User: How does this starting nanobody sit on its target, a DUF5405 domain-containing protein from Anaerotignum sp. MB30-C6?

Target: MIKLIRDYCIDGQAYDYALKLDTKKDDKDGKRVYSVIGYYGTVDGCIQGLYKVLCRKLVAEEVLTLKEAEKRFQDIANELKVVMPDCFK

Starting nanobody: QVQLVESGGGLVQAGGSLRLSCAASGSISRDSAGGWYRQAPGKQRELVATIDVYGDLNYADSVKGRFTISRDNAKNTVYLQMNSLKPEDTAVYYCRHFDYSGDGSRDYWGQGTQVTVSS

Folding the sequences together gives this model.
Amino acid sequence: MIKLIRDYCIDGQAYDYALKLDTKKDDKDGKRVYSVIGYYGTVDGCIQGLYKVLCRKLVAEEVLTLKEAEKRFQDIANELKVVMPDCFK
Amino acid sequence: QVQLVESGGGLVQAGGSLRLSCAASGSISRDSAGGWYRQAPGKQRELVATIDVYGDLNYADSVKGRFTISRDNAKNTVYLQMNSLKPEDTAVYYCRHFDYSGDGSRDYWGQGTQVTVSS
Repeated sequence: MIKLIRDYCIDGQAYDYALKLDTKKDDKDGKRVYSVIGYYGTVDGCIQGLYKVLCRKLVAEEVLTLKEAEKRFQDIANELKVVMPDCFK
Repeated sequence: QVQLVESGGGLVQAGGSLRLSCAASGSISRDSAGGWYRQAPGKQRELVATIDVYGDLNYADSVKGRFTISRDNAKNTVYLQMNSLKPEDTAVYYCRHFDYSGDGSRDYWGQGTQVTVSS
């Protein structure tokens, strides 16, 4: 399991990788419960998926000008060490 | 408890199309993650197409532009539209759903449907 930012993680599976969120809850057996966000063929796919998730959440939860949004998206990209997608062309 | 039933498989000529369906028999979240996987004879099961909890789609490179995953939440059904089929697409196709319940989480697999593409 690769721990990422903001309680996200990548869990290796038999055929792929799962992008998961730690729910901070335990099940009836005392095991930590993770919510699956999505499945990807590669670790890079998971990280790119998380970038989209974080950008989407930001826009859903805050009122931003386009310039503010661009800066915040770049901050998320830097935090994940990814290249910002060309979503501002 | 959720049961997944695949349908729509069969024999088709190369260049043809098929539409797979995966119906869930129980209550699932509209925002569940899931997708389609396939296993050809003598090979490992591989990811084909997935849909995340936000509805974003991901495809294996070998199927991009030919296959389309979609979801109908009213019918609890996930579809795989397969166009321009090739003999190398021959496999057993499995659907997968993740369901989060109040006492834990469940990762469900269907029993598979055979797709055979003849040359």

Expert: Binding is judged here from the interfaces of predicted structures, so both structures and outcomes are computed, not measured. Numbering is sequential along each chain, with no antibody scheme.

The nanobody's three CDR loops gather around a target strand that includes Val36, Ile37, Tyr39 and Tyr40. CDR2 also reaches a target helix bearing Val53 and Arg56, while the framework and CDR3 meet a target loop bearing Gln13, Tyr15 and Asp16. Each variant is built on the best design so far, the baseline, and compared with it.

User: Binder Thr50 rests on target Tyr39 and hydrogen-bonds to its backbone, and CDR3's Phe98 touches target Ser35, Val36 and Tyr39. Is Thr50Met+Phe98Leu predicted to impair binding?

Expert: Yes, severely, and no reliable pose emerges. Methionine lacks threonine's hydroxyl and leucine offers less surface than phenylalanine, so either swap could be responsible.

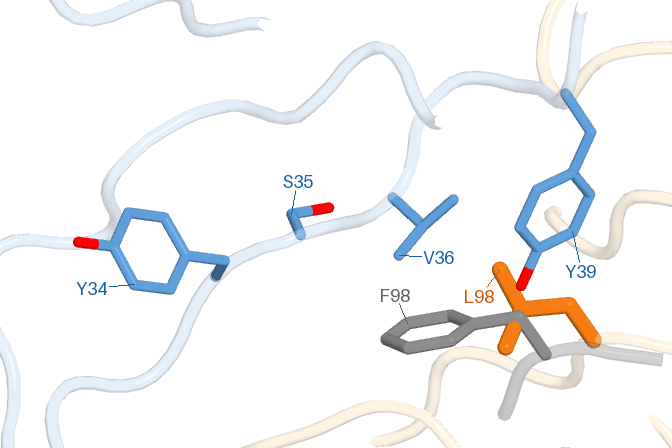
Phe98Leu beside target Tyr34, Ser35, Val36 and Tyr39, with the old side chain gray, the new one orange and target residues blue. In every panel, a dashed line is a polar contact in that particular model; the text goes by what most predictions agree on, which may be fewer bonds.

User: In CDR3, Arg96 forms a salt bridge with target Asp16, hydrogen-bonds to Gln13 and lies against Tyr39, while Tyr100 touches target Val33. Tell me whether Arg96Val+Tyr100Gln gains or loses predicted affinity.

Expert: It loses predicted affinity. Binder Gln100 pairs backbone to backbone with target Val36, but Val96 holds no lasting contact. The pose shifts, and binder Leu47 and Thr50 stop packing against target Tyr39. Losing arginine's charge and reach is a plausible cause.

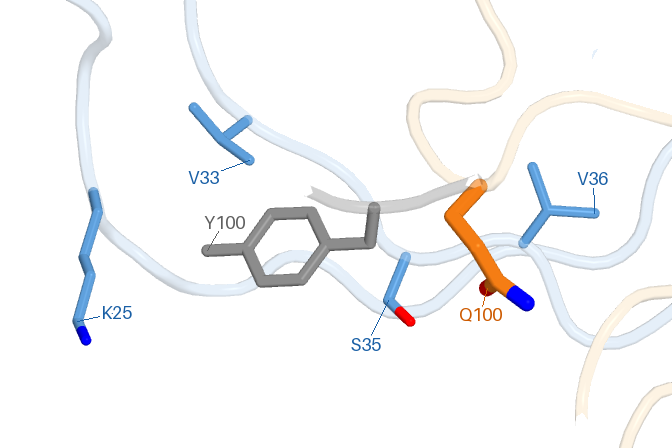
Tyr100Gln near target Lys25, Val33, Ser35 and Val36.

User: CDR1's Ala33 touches target Tyr39, as does the salt-bridging Arg96. Would Ala33Asp+Arg96Pro be expected to bind less well than the baseline?

Expert: Yes, weaker binding is predicted, and the model cannot place the binder with confidence. Proline cannot make the salt bridge, and aspartate would put a charge against an aromatic ring. Both may contribute.

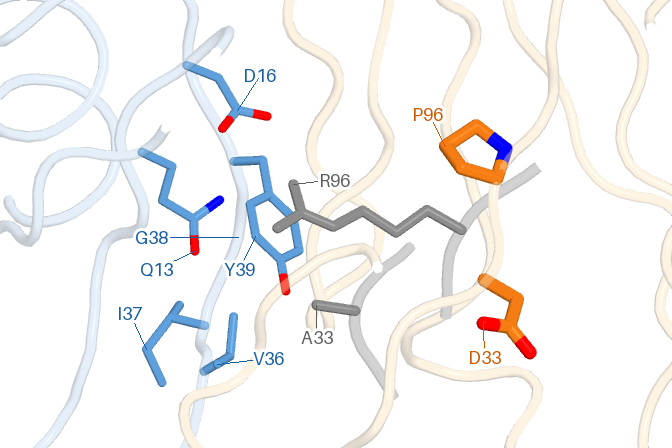
Ala33Asp+Arg96Pro with target Gln13, Asp16, Ile37 and Tyr39.

User: CDR2's Val53 nestles against target Ile37, and their backbones share a hydrogen bond. Does Val53Tyr impair modelled binding?

Expert: Yes, modelled binding is impaired, with no dependable pose. A large ring may fit poorly where the backbones must lie close.

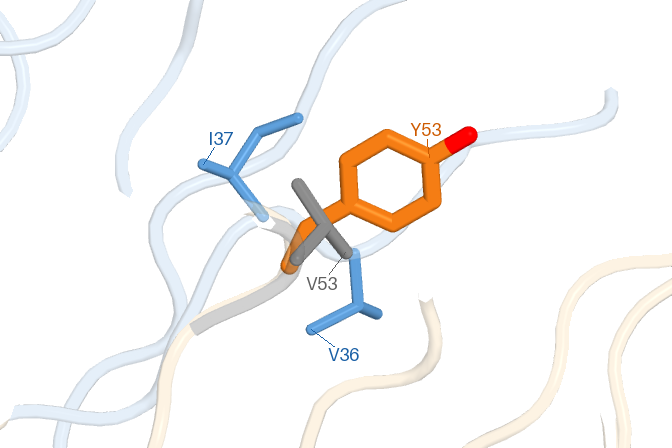
Val53Tyr beside target Val36 and Ile37.

User: CDR2's Asp52 only grazes target Ile37, Gly38 and Tyr40, and binder Tyr100 touches target Val33. Tell me whether Asp52Asn+Tyr100Gln gains or loses computed affinity.

Expert: It gains computed affinity and becomes the baseline. Binder Asn52 hydrogen-bonds to target Tyr40, and the backbones of binder Gln100 and Gly102 pair with target Val36 and Tyr34. Some contacts lapse, including binder Arg96's bond to target Gln13. A neutral amide may suit the strand better than a charge, though the swaps' effects cannot be separated.

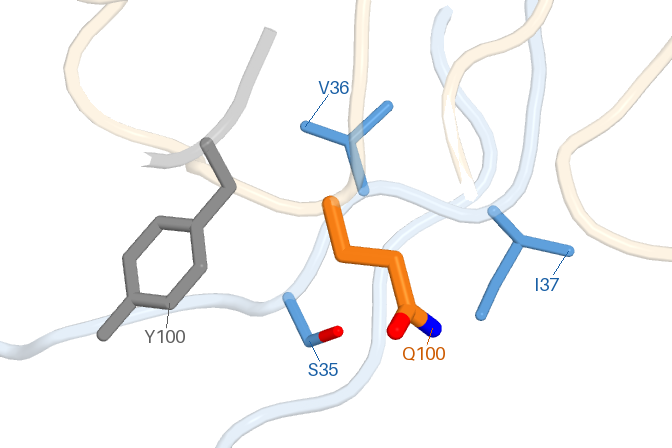
Tyr100Gln near target Ser35, Val36 and Ile37, with the old binder laid onto the new pose.

User: CDR2's Asn58 leans on target Tyr40. Would Asn58Tyr be expected to bind less well than the baseline?

Expert: No, better binding is predicted, and the swap is kept. Binder Tyr58 covers target Tyr40 and Gly41 and hydrogen-bonds to the Gly41 backbone. Glycine leaves its backbone accessible, which probably suits a long ring tipped with a hydroxyl. CDR3's new backbone pairings lapse, but Gln100 still bonds to the backbone of target Val36.

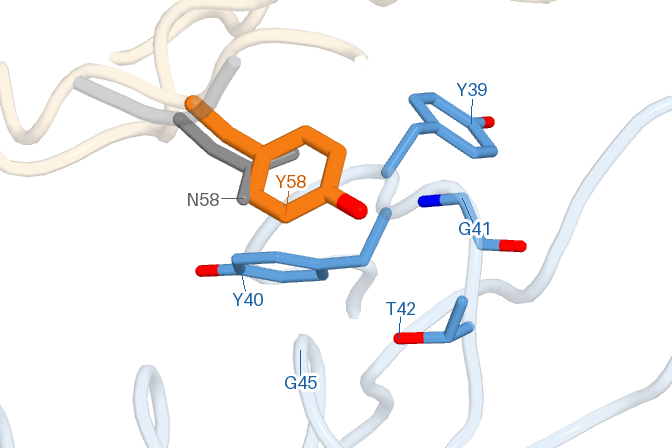
Asn58Tyr beside target Tyr39, Tyr40, Gly41 and Thr42.

User: CDR2's Asp56 forms a salt bridge with target Arg56. Binder Arg96 forms one with target Asp16 and touches Tyr39. Is Asp56Gly+Arg96Pro predicted to impair binding?

Expert: Yes, the predicted loss is large. Neither new residue keeps a steady contact, the pose moves, and binder Phe98 and Gln100 release target Val36. Removing both salt bridges with nothing in their place probably unsettles the interface.

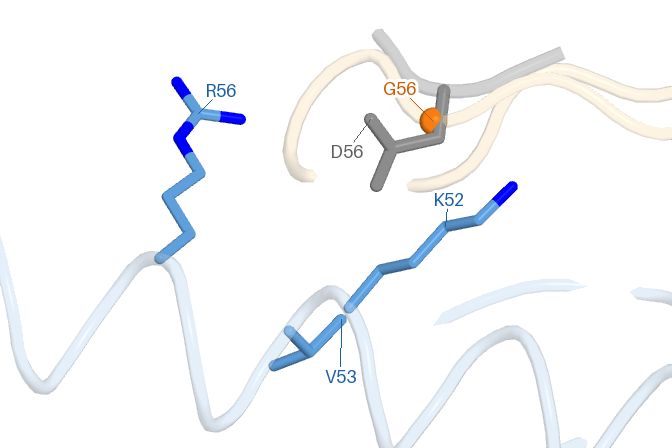
Asp56Gly near target Lys52, Val53 and Arg56.

User: CDR2's Tyr54 lies against target Ile37 and Val53, and binder Asp56 pairs with target Arg56. Tell me whether Tyr54Phe+Asp56Phe gains or loses predicted affinity.

Expert: It loses predicted affinity. Binder Phe54 keeps its packing and adds a backbone hydrogen bond to target Arg56, while Phe56 spreads over target Lys52, Val53 and Arg56. That nonpolar contact may not make up for losing a polar group beside the charged helix.

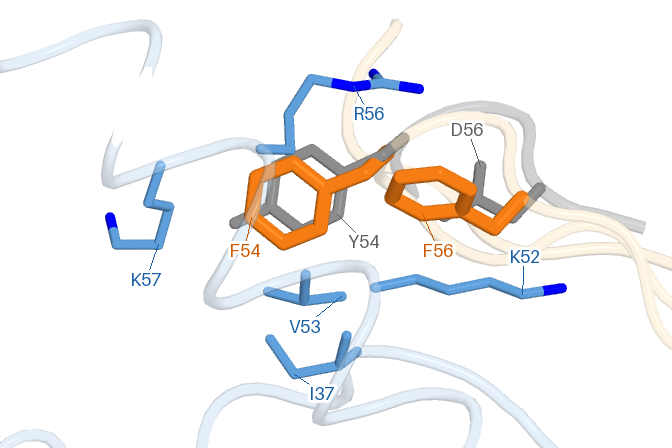
Tyr54Phe+Asp56Phe with target Ile37, Lys52, Val53 and Arg56.

User: Binder Asn52 hydrogen-bonds to target Tyr40. Would Asn52Tyr be expected to bind less well than the baseline?

Expert: Yes, much weaker binding is predicted. Binder Tyr52 sits on target Tyr40 and bonds to the Tyr39 backbone, but binder Thr50 loses its own bond to that backbone. Binder Leu47 also leaves target Tyr39, and binder Tyr37 stops packing on target Asp16. The ring seems to displace its neighbors.

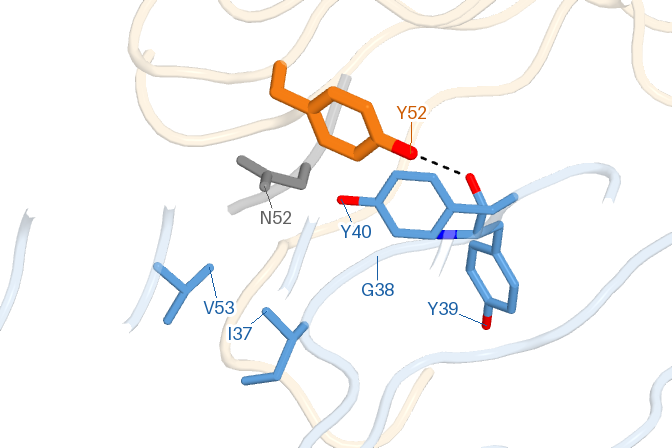
Asn52Tyr among target Ile37, Gly38, Tyr39 and Tyr40.

User: Binder Val53 meets target Ile37 through packing and a backbone bond, and binder Asp56 has its salt bridge to target Arg56. Does Val53Ile+Asp56Gln impair modelled binding?

Expert: No, it improves modelled binding, and both swaps join the baseline. Binder Ile53 keeps valine's contacts. Gln56 gives up the salt bridge, lies along target Lys52 and Val53 and bonds to the Lys52 backbone. Binder Tyr54 also gains contact with target Arg56, and Ala33 with target Tyr39. Glutamine's mix of reach and polarity may suit the helix, though isoleucine could share the credit.

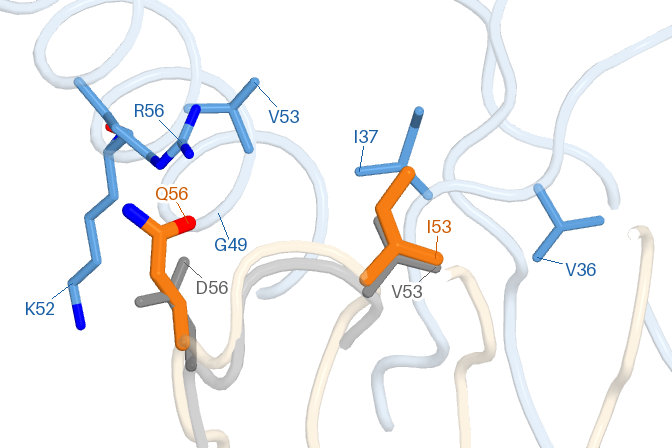
Val53Ile+Asp56Gln with target Ile37, Lys52, Val53 and Arg56.

User: Binder Tyr58 covers target Tyr40 and Gly41 and bonds to the Gly41 backbone. Tell me whether Tyr58Gln gains or loses computed affinity.

Expert: It loses a great deal of computed affinity. Binder Gln58 touches only target Tyr40, as asparagine did, which suggests that tyrosine's hold on Gly41 matters.

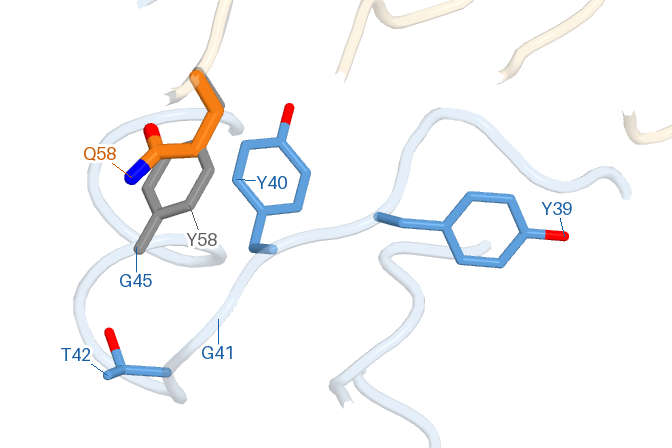
Tyr58Gln beside target Tyr39, Tyr40, Gly41 and Thr42.

User: Binder Tyr54 rests on target Ile37, Val53 and Arg56, and Tyr58 holds target Tyr40 and Gly41. Would Tyr54Asn+Tyr58Phe be expected to bind less well than the baseline?

Expert: Yes, far weaker binding is expected, and no trustworthy pose is found. One swap removes a packing ring and the other a hydroxyl, so either loss could explain it.

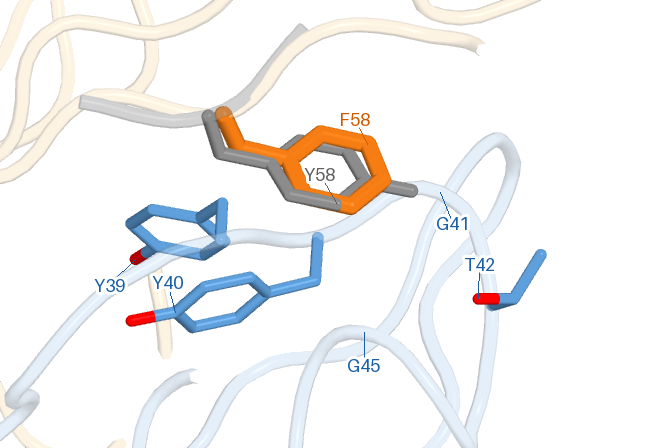
Tyr58Phe near target Tyr39, Tyr40, Gly41 and Thr42.

User: Binder Ile53 packs and pairs backbones with target Ile37, and Phe98 touches target Val36 and Tyr39. Is Ile53Trp+Phe98Val predicted to impair binding?

Expert: Yes, heavily. Binder Trp53 keeps isoleucine's contacts and adds target Ser35, and Val98 retains both partners, though binder Ala33 leaves target Tyr39. These contacts hardly explain so large a drop. Tryptophan may be too bulky, or valine too small.

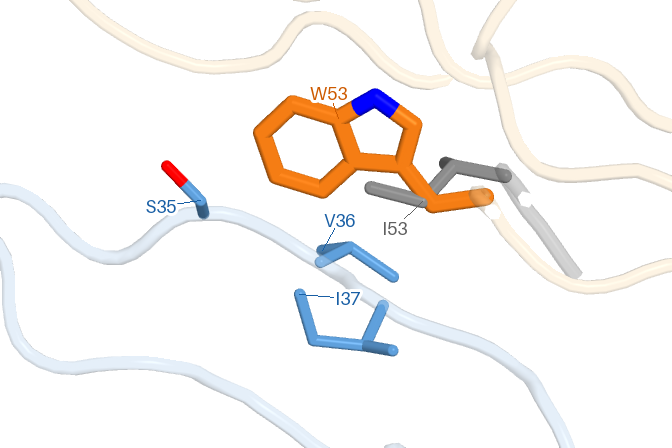
Ile53Trp beside target Ser35, Val36 and Ile37.

User: Binder Tyr54 sits on target Ile37, Val53 and Arg56, and Phe98 on target Val36 and Tyr39. Tell me whether Tyr54Phe+Phe98Leu gains or loses predicted affinity.

Expert: Neither; predicted affinity is about the same, and the baseline stays. Both new residues keep the old partners, so the hydroxyl at 54 and the ring at 98 look dispensable. That casts suspicion on Thr50Met and Asp56Phe in the earlier pairs, although the baseline has since changed.

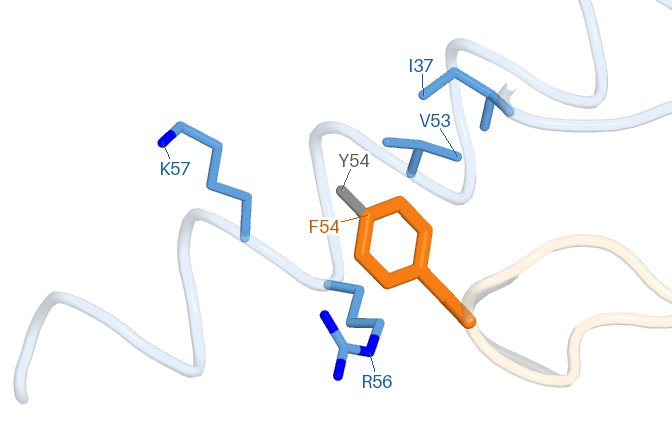
Tyr54Phe with target Ile37, Val53, Arg56 and Lys57.

User: CDR1's Gly34 has no lasting contact with the target. Would Gly34Val be expected to bind less well than the baseline?

Expert: No, comparable binding is predicted, and the baseline is unchanged. Binder Val34 makes no steady contact either, so it probably has little bearing on the interface.

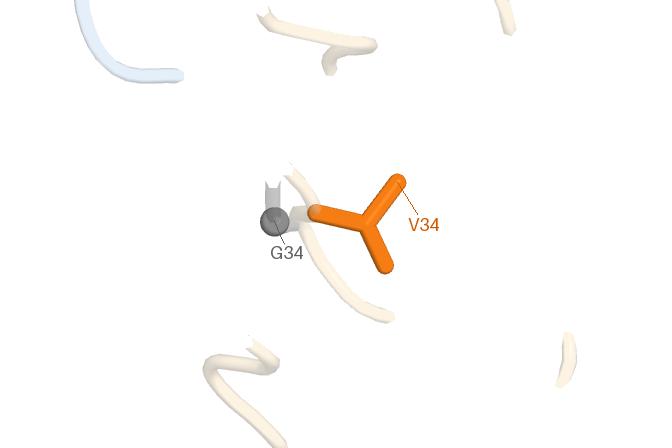
Gly34Val, with no target residue close enough to be drawn.

User: Binder Tyr54 spans target Ile37 on the strand and Val53 and Arg56 on the helix. Does Tyr54Thr impair modelled binding?

Expert: Yes, modelled binding falls sharply. Binder Thr54 merely brushes target Val53 and Arg56. Binder Gln56 also loses its bond to target Lys52, and Gln100 lets go of target Val36. Threonine seems too short to bridge strand and helix as tyrosine and phenylalanine do.

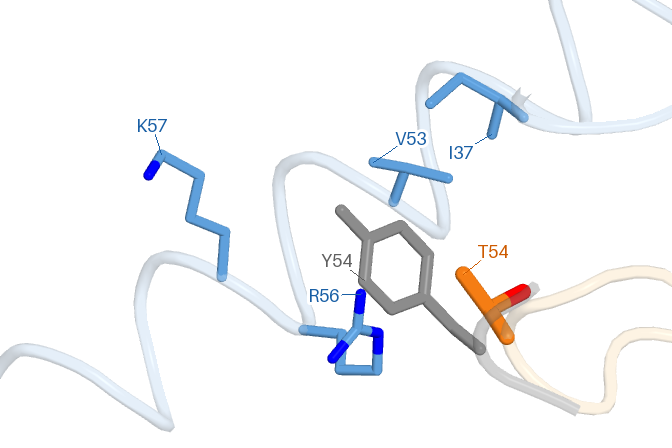
Tyr54Thr near target Ile37, Val53, Arg56 and Lys57.

User: Which design comes out best, and what does this target want from a binder?

Expert: The best carries Asp52Asn+Val53Ile+Asp56Gln+Asn58Tyr+Tyr100Gln. It has a confidently modelled interface and is predicted to bind far better than the start.

Final nanobody: QVQLVESGGGLVQAGGSLRLSCAASGSISRDSAGGWYRQAPGKQRELVATINIYGQLYYADSVKGRFTISRDNAKNTVYLQMNSLKPEDTAVYYCRHFDQSGDGSRDYWGQGTQVTVSS

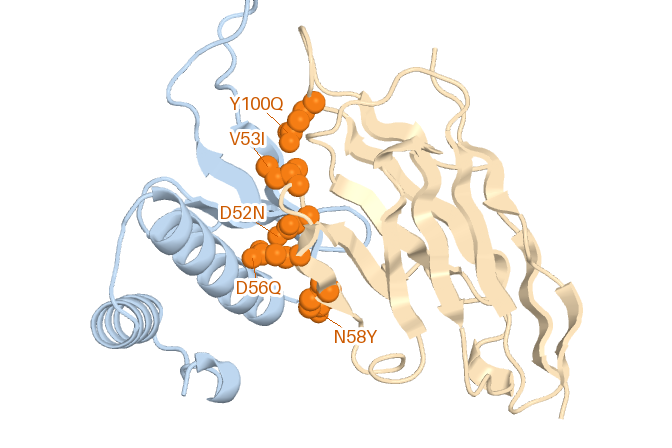
The whole final complex, with the target pale blue, the binder pale orange and side chains that differ from the start as orange spheres.

The predictions favor a binder that combines packing with hydrogen bonds to the target's backbone. Single swaps give the clearest evidence: tyrosine at binder position 58 to reach target Gly41, an aromatic ring at 54 between strand and helix, and compact side chains at 52 and 53, here asparagine and isoleucine.

Paired swaps point less firmly to binder Gln56 along the helix, Gln100 at target Val36, and phenylalanine or leucine at 98. They also favor keeping binder Thr50 on target Tyr39 and Arg96 opposite target Asp16. Framework Tyr37, Arg45, Leu47 and Trp109 touch the target too, but are untested.

The predictions argue against large rings at binder positions 52 and 53, small polar residues at 54, amides at 58 and, more tentatively, glycine or phenylalanine at 56 and the loss of arginine at 96.